Engineer: The target is an AAA ATPase central domain protein from Cyanophyceae.

Target sequence: MKTVEQLRTRIRELSKQAVELRRKGSQVYETNQEQAKHFRQQAREAMKRCQVLIQELKRQQTHS

Starting minibinder sequence: MSGREFLERLYESSPEFRENYDDSGMFDEDMINYLAILADNLSNEDLALIARDFAKAGGDDPGVRAATIFLRSFIAYREAQE

The two are predicted to dock like this:
Amino acid sequence: MKTVEQLRTRIRELSKQAVELRRKGSQVYETNQEQAKHFRQQAREAMKRCQVLIQELKRQQTHS
Amino acid sequence: MSGREFLERLYESSPEFRENYDDSGMFDEDMINYLAILADNLSNEDLALIARDFAKAGGDDPGVRAATIFLRSFIAYREAQE
Repeated sequence: MKTVEQLRTRIRELSKQAVELRRKGSQVYETNQEQAKHFRQQAREAMKRCQVLIQELKRQQTHS
Repeated sequence: MSGREFLERLYESSPEFRENYDDSGMFDEDMINYLAILADNLSNEDLALIARDFAKAGGDDPGVRAATIFLRSFIAYREAQE
């Protein structure tokens, strides 16, 4: 089980990764459609993992 | 106000946000939903740190800039609601 601080750190890491991967997809979109699709999928996976951690953080911080 | 509602309002009210949003190709439904979830579920302290990370990572990328503008504008809005 992650601590609150561990969750916050991982959420920030995944948030940054999601945006960087989405940016990479946009950068290659015109020249390499398959690579752009791959980056978009990786960004989506990072977003989903981040959302799971955000829900866990909220559960640990929400008590009323 | 929800993060999604705020994003829609910001698009209508901020030419800077709108131009970067439109130029980016980043803002499909998955990305919009993700930013809304960040806004709806994290403290202003955490959102500010994420926005700072975005600004450093994104440089001049319009999609990253738009995301940064959204988070910082939402923080300011929520602080005004204090």

Analyst: All the structures and changes in binding discussed here are predictions, not measurements.

Engineer: What does A57→F, in the binder's fourth helix, do?

Analyst: Predicted affinity is about the same. Alanine already rests against target K16 and hydrogen-bonds through its backbone to target R23. Phenylalanine keeps both interactions but finds no new partner for its ring, so the starting sequence remains the working design.

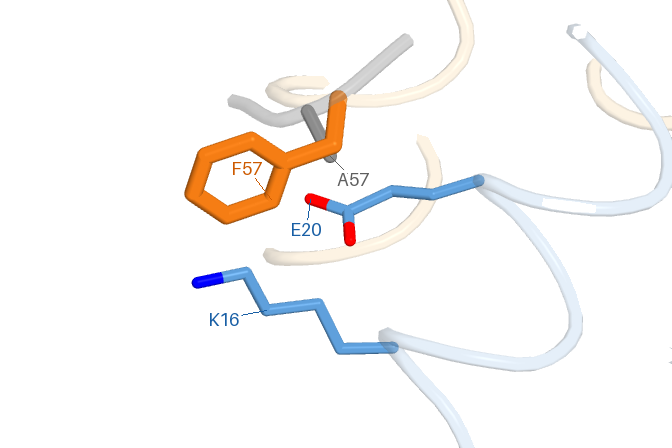
A57→F beside target K16 and E20, with the old side chain in gray, the new one in orange and target residues in blue. Here and below, any dashes link polar atoms that lie close in one sampled model; the discussion ignores those that don't recur across predictions.

Engineer: How about G25→H, in the loop before the third helix?

Analyst: That gives higher predicted affinity. Glycine only grazes target R22 and S26, whereas histidine reaches target Y29. The likely benefit is a ring that can lie against the tyrosine, where glycine has no side chain to offer. H25 joins the working design.

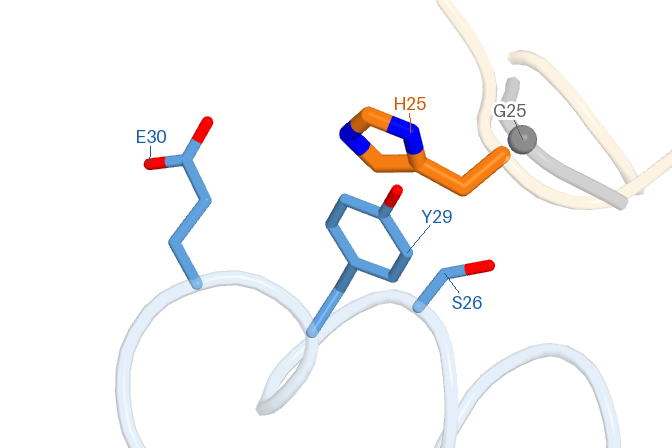
G25→H with target S26, Y29 and E30.

Engineer: And D28→Q, in the same loop?

Analyst: Predicted affinity is lower. Aspartate forms a salt bridge with target R22, which the neutral glutamine hardly contacts. Binder D30 picks up a bridge to that arginine, while binder M31 loses touch with it. The substitute bridge apparently does not cover the loss, and D28 stays.

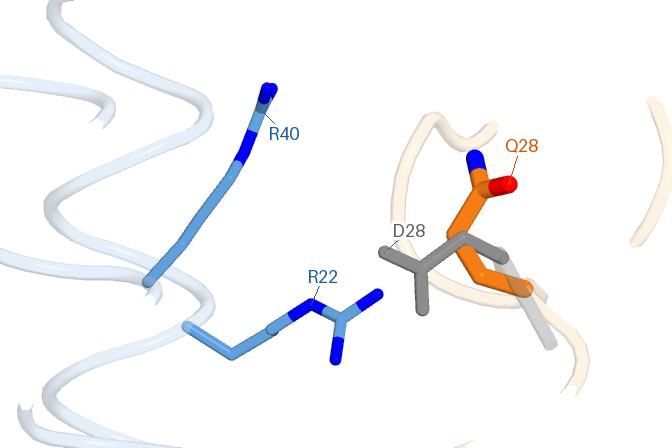
D28→Q with target R22 and R40.

Engineer: What happens with D53→W, in the fourth helix?

Analyst: The design has much lower predicted affinity. Aspartate pairs with target R12 and lies against target K16. Tryptophan keeps the lysine contact but gives up the salt bridge, and a new contact between binder Y34 and target S15 does not rescue it. A negative charge seems well suited to these positive neighbors.

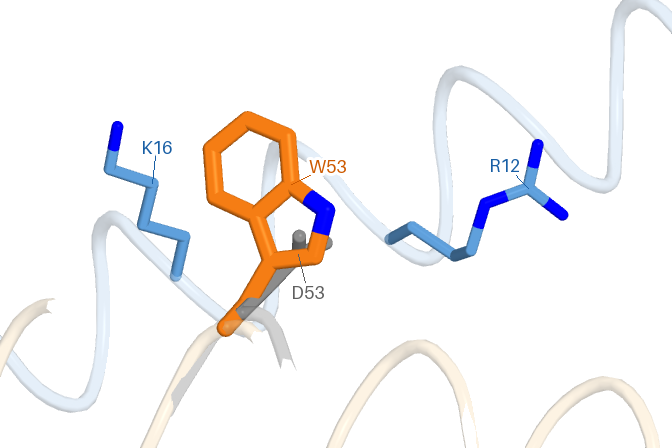
D53→W near target R12 and K16.

Engineer: What about D53→Y instead?

Analyst: Again, predicted affinity is far lower than for the working design. Tyrosine also touches target K16 and loses the bridge to target R12. Its hydroxyl can form hydrogen bonds but carries no charge, so both aromatic mutations point to the lost charge pair as the cause. D53 is kept.

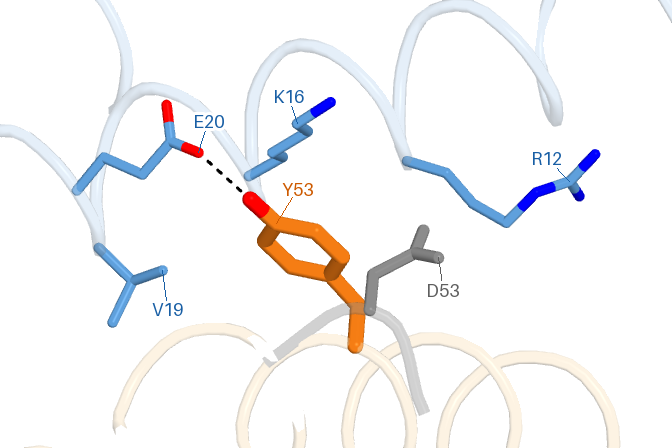
D53→Y with target R12, K16, V19 and E20.

Engineer: How does L49→G fare, one turn earlier in that helix?

Analyst: It leaves predicted affinity essentially unchanged. Leucine leans on target R12, while glycine makes a backbone hydrogen bond to it. Either that bond offsets the missing side chain or the leucine adds little in the first place. The working design keeps L49.

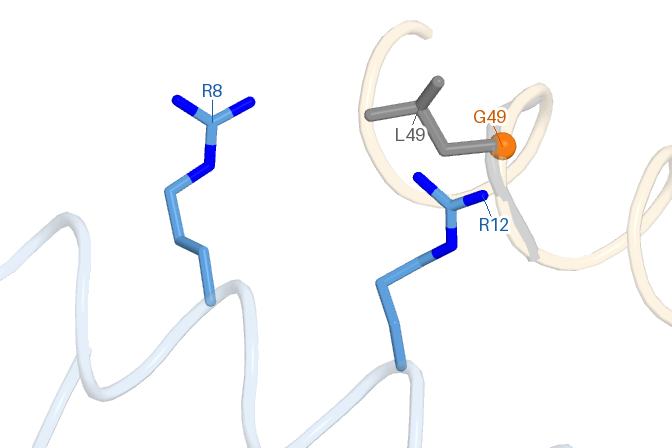
L49→G beside target R8 and R12.

Engineer: What does M31→Q do in the third helix?

Analyst: Predicted affinity comes out lower, so M31 stays. Both side chains touch target R22, but the surroundings shift. Binder M26 leaves that arginine for target G25, S26 and R40, and binder V64 loses target R23. Methionine may suit the hydrocarbon stretch of the arginine better than a polar amide does, though the contacts do not separate that from the rearrangement.

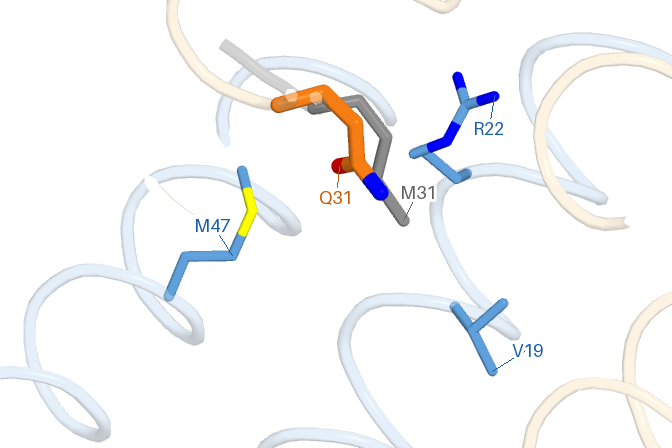
M31→Q with target V19, R22 and M47.

Engineer: Back at binder position 49, what about L49→W?

Analyst: There is no clear change in predicted affinity. Tryptophan lies against target R12 as leucine does, and binder Y34 gains some contact with target S15. With both glycine and tryptophan tolerated, side-chain size seems to matter little here. The mutation is not carried forward.

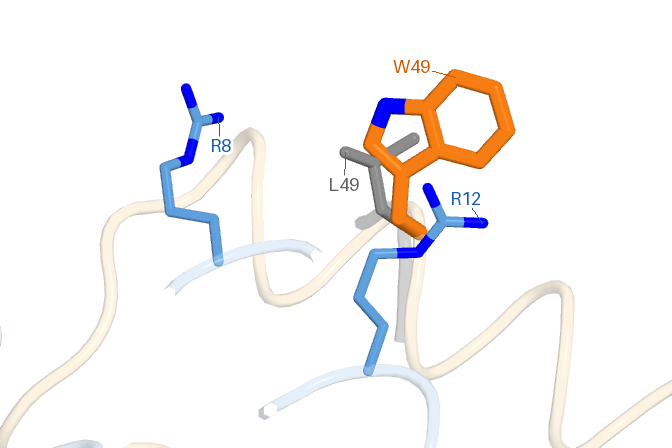
L49→W beside target R8 and R12.

Engineer: And Y34→V, in the third helix?

Analyst: Much lower predicted affinity follows. Tyrosine hydrogen-bonds to target S15 and spreads across target M47, C50 and Q51. Valine retains only the methionine contact, while binder M26 gains one with target R40. A short, branched side chain probably cannot fill the space the ring occupies, although this design alone cannot separate lost packing from the lost hydrogen bond. Y34 stays.

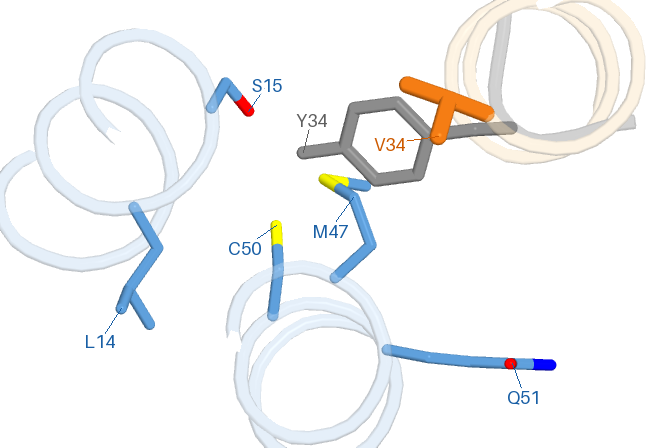
Y34→V among target L14, S15, M47, C50 and Q51.

Engineer: What comes of I50→L, in the fourth helix?

Analyst: Predicted affinity is lower. Either residue touches target S15, so the local contact does not explain it. Elsewhere, binder L42 loses target I54 and binder A57 loses its backbone bond to target R23, although binder Y34 gains packing against target S15. Moving the side-chain branch may alter how the helix sits. The working design retains I50.

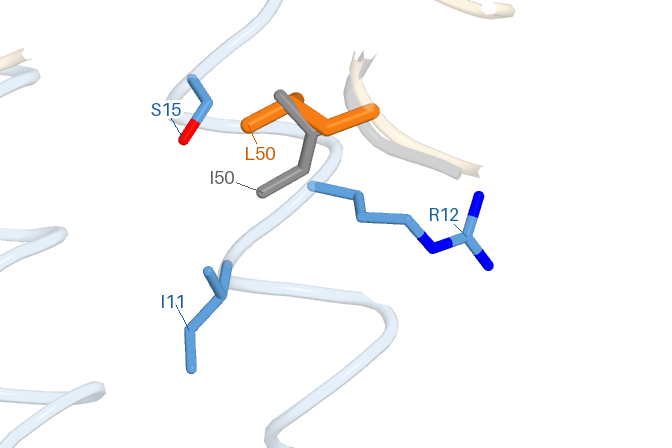
I50→L with target I11, R12 and S15.

Engineer: How does H25→V/M26→D/N41→Y do, with two mutations in the loop and one in the third helix?

Analyst: Together they give lower predicted affinity, and none is kept. Valine still touches target Y29. Aspartate preserves the backbone bond to target R22 but trades methionine's packing against target V19 and R22 for a contact with target R40. Tyrosine stays against target I54 and K58 but lacks asparagine's hydrogen bond to the lysine. Among other shifts, the bridge from binder D28 to target R22 disappears. Any of these losses could contribute, so no single mutation takes the blame.

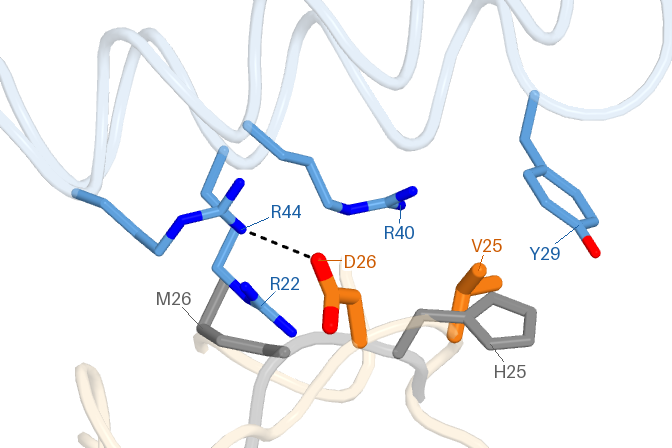
M26→D and H25→V, with the old binder laid onto the new pose, near target R22, Y29, R40 and R44.

Engineer: What about V64→D, in the fifth helix?

Analyst: Predicted affinity is far lower. Valine sits against target V19 and R23, and aspartate gives up both for a salt bridge with target R22. Meanwhile, binder D28 loses its own bridge to that arginine, and binder F54 loses contact with target S15. The new pair thus seems only to replace an existing one, at the price of putting a charge on a nonpolar patch. V64 stays.

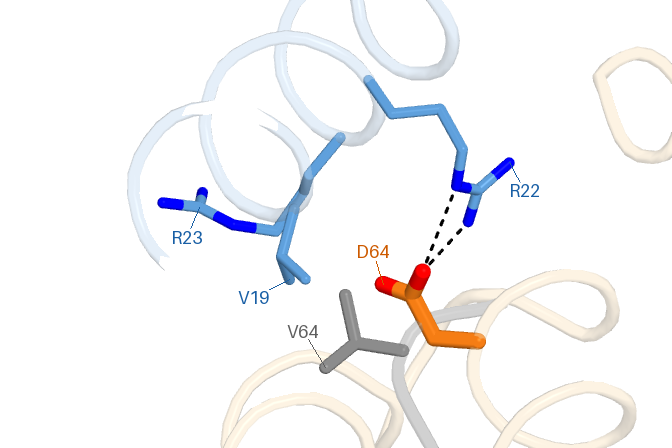
V64→D with target V19, R22 and R23.

Engineer: And D28→Y/Y34→I/F54→Y, spanning the loop and the third and fourth helices?

Analyst: This combination has much lower predicted affinity. Binder Y28 has no stable target contact, so the bridge to target R22 is gone. Binder I34 reaches only target M47, as valine does there, while binder Y54 keeps phenylalanine's contacts with target S15 and V19. The losses at 28 and 34 echo the single mutations at those positions, but their shares cannot be separated. The working design is unchanged.

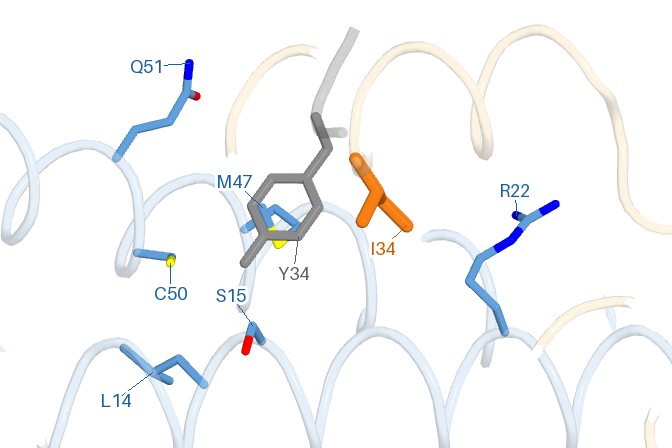
Y34→I with target L14, S15, R22, M47, C50 and Q51.

Engineer: What does D61→Y do in the loop after the fourth helix?

Analyst: Predicted affinity holds about level. Tyrosine keeps aspartate's contact with target R23, extends to target S26 and Q27, and hydrogen-bonds to the serine. Binder H25 also gains a backbone bond to that serine, while binder A57 loses its bond to target R23. The broader contact brings no evident net benefit, and D61 stays.

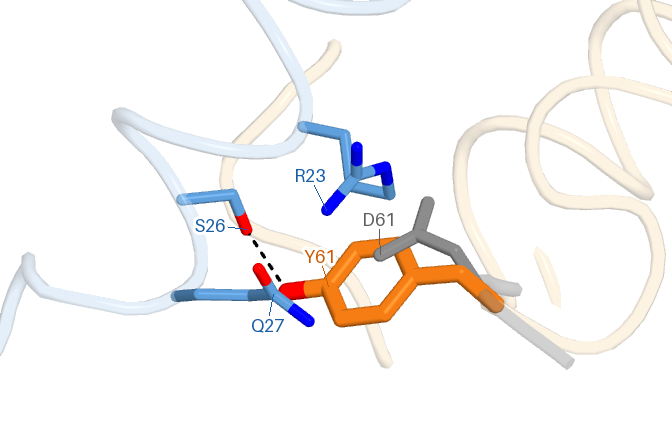
D61→Y near target R23, S26 and Q27.

Engineer: How about G58→F, toward the end of the fourth helix?

Analyst: Predicted affinity is higher. Glycine scarcely reaches target R23, but phenylalanine settles against target K16, V19, E20 and R23. Long charged side chains have nonpolar stems, and together with the valine these plausibly form a bed for the ring. That appears to outweigh binder A57 losing its contacts with target E20 and R23. The working design now carries H25 and F58.

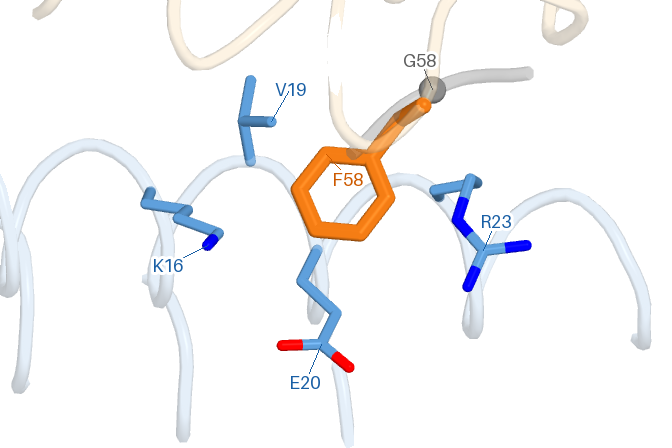
G58→F among target K16, V19, E20 and R23.

Engineer: And F54→W, one turn back?

Analyst: The design is about equal in predicted affinity. Tryptophan keeps the contacts with target S15 and V19 and adds a hydrogen bond to the serine's backbone. Binder Y34 gains target A18, but binder F58 loses target V19, so the gains and the loss may cancel. The working design stays as it is.

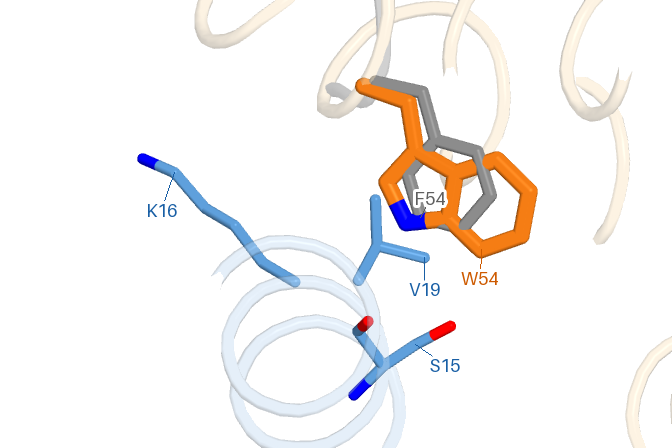
F54→W with target S15, K16 and V19.

Engineer: What happens with D23→K/Y34→F/F54→W, across the second, third and fourth helices?

Analyst: The set gives higher predicted affinity, and all three enter the working design. Binder F34 loses tyrosine's hydrogen bond but fits against target S15, A18, M47 and C50, suggesting that the ring matters more than the hydroxyl. Binder W54 again bonds to the backbone of target S15, and binder F58 again loses target V19. Binder position 23 has no lasting target contact before or after. Since F54→W alone is neutral, the gain seems to need at least one of the other mutations, but which is unresolved.

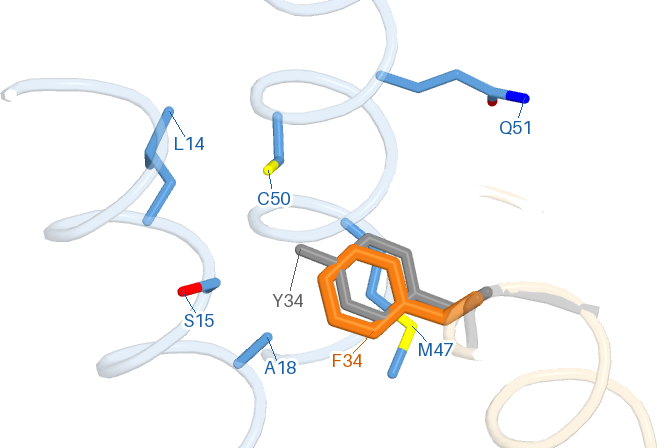
Y34→F among target L14, S15, A18, M47, C50 and Q51.

Engineer: What does R52→D do in the fourth helix?

Analyst: Predicted affinity hardly moves. Binder R52 sits near the similarly charged target R12, and aspartate removes that pairing without forming a stable contact of its own. The repulsion may be weak, perhaps because water screens it. R52 stays.

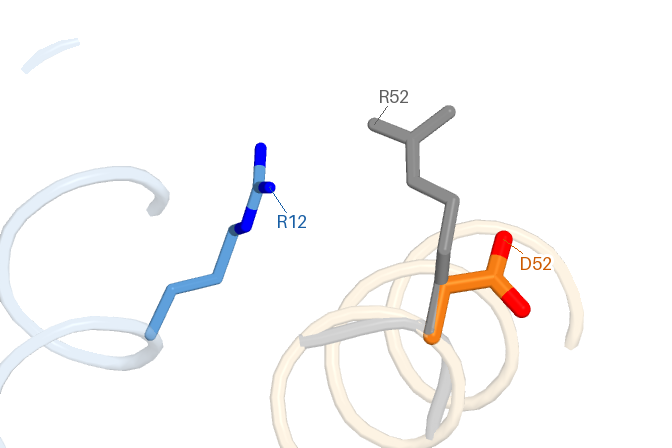
R52→D with target R12.

Engineer: And H25→Y, in the loop before the third helix?

Analyst: It makes no appreciable difference to predicted affinity. Both rings lie against target S26 and Y29. Tyrosine adds packing and a hydrogen bond with target E30, and the backbone bond switches from target S26 to R40. Histidine may already supply most of what a ring can offer here, and it is kept.

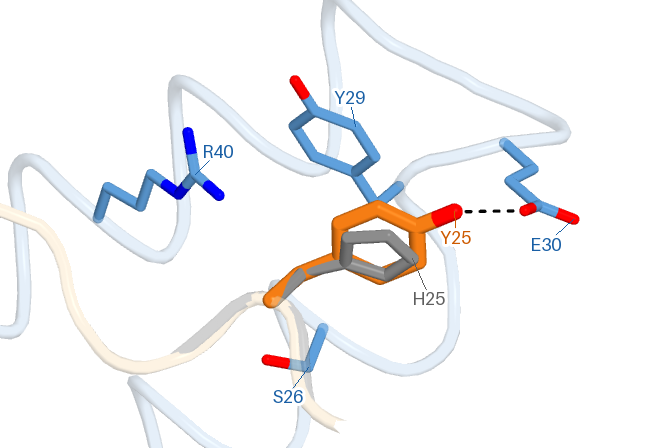
H25→Y with target S26, Y29, E30 and R40.

Engineer: Which design is best overall?

Analyst: The one carrying D23→K/G25→H/Y34→F/F54→W/G58→F. Its predicted affinity is much higher than the starting design's, and its interface is modelled with confidence.

Its sequence is: MSGREFLERLYESSPEFRENYDKSHMFDEDMINFLAILADNLSNEDLALIARDWAKAFGDDPGVRAATIFLRSFIAYREAQE

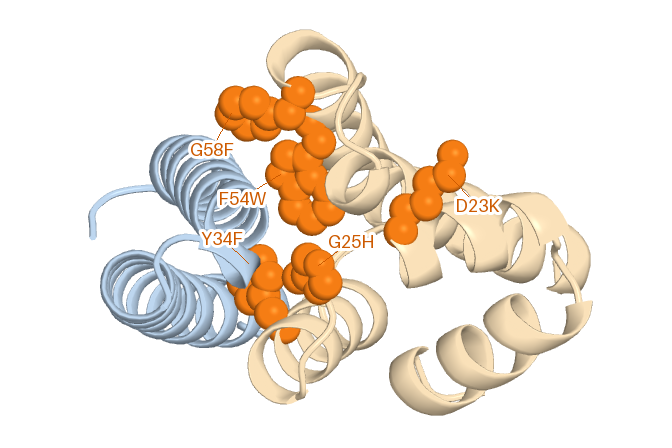
The whole final complex, with the target in pale blue, the binder in pale orange and the side chains that differ from the start as orange spheres.

Engineer: So what does this target want from a binder?

Analyst: The predictions favor rings against its helices and acidic side chains facing its arginines. Binder position 34 does best with an aromatic ring over target M47 and C50, and the hydroxyl appears dispensable. Phenylalanine at 58 beside target K16, E20 and R23 is favored over glycine, as is histidine or tyrosine at 25 beside target Y29. Position 54 accepts phenylalanine or tryptophan against target S15 and V19.

They also favor keeping binder D53 paired with target R12 and binder D28 with target R22, along with the binder's nonpolar M31, I50 and V64. Binder E45 and D46 bridge to target R8, and binder D30 to target R44, though no mutation tests these directly.

The changes to avoid most, by these predictions, are aromatics at binder position 53, small branched residues at 34 and aspartate at 64. The mutations at 49, 52, 57 and 61 make little difference, so an extra modelled contact does not by itself mean higher predicted affinity.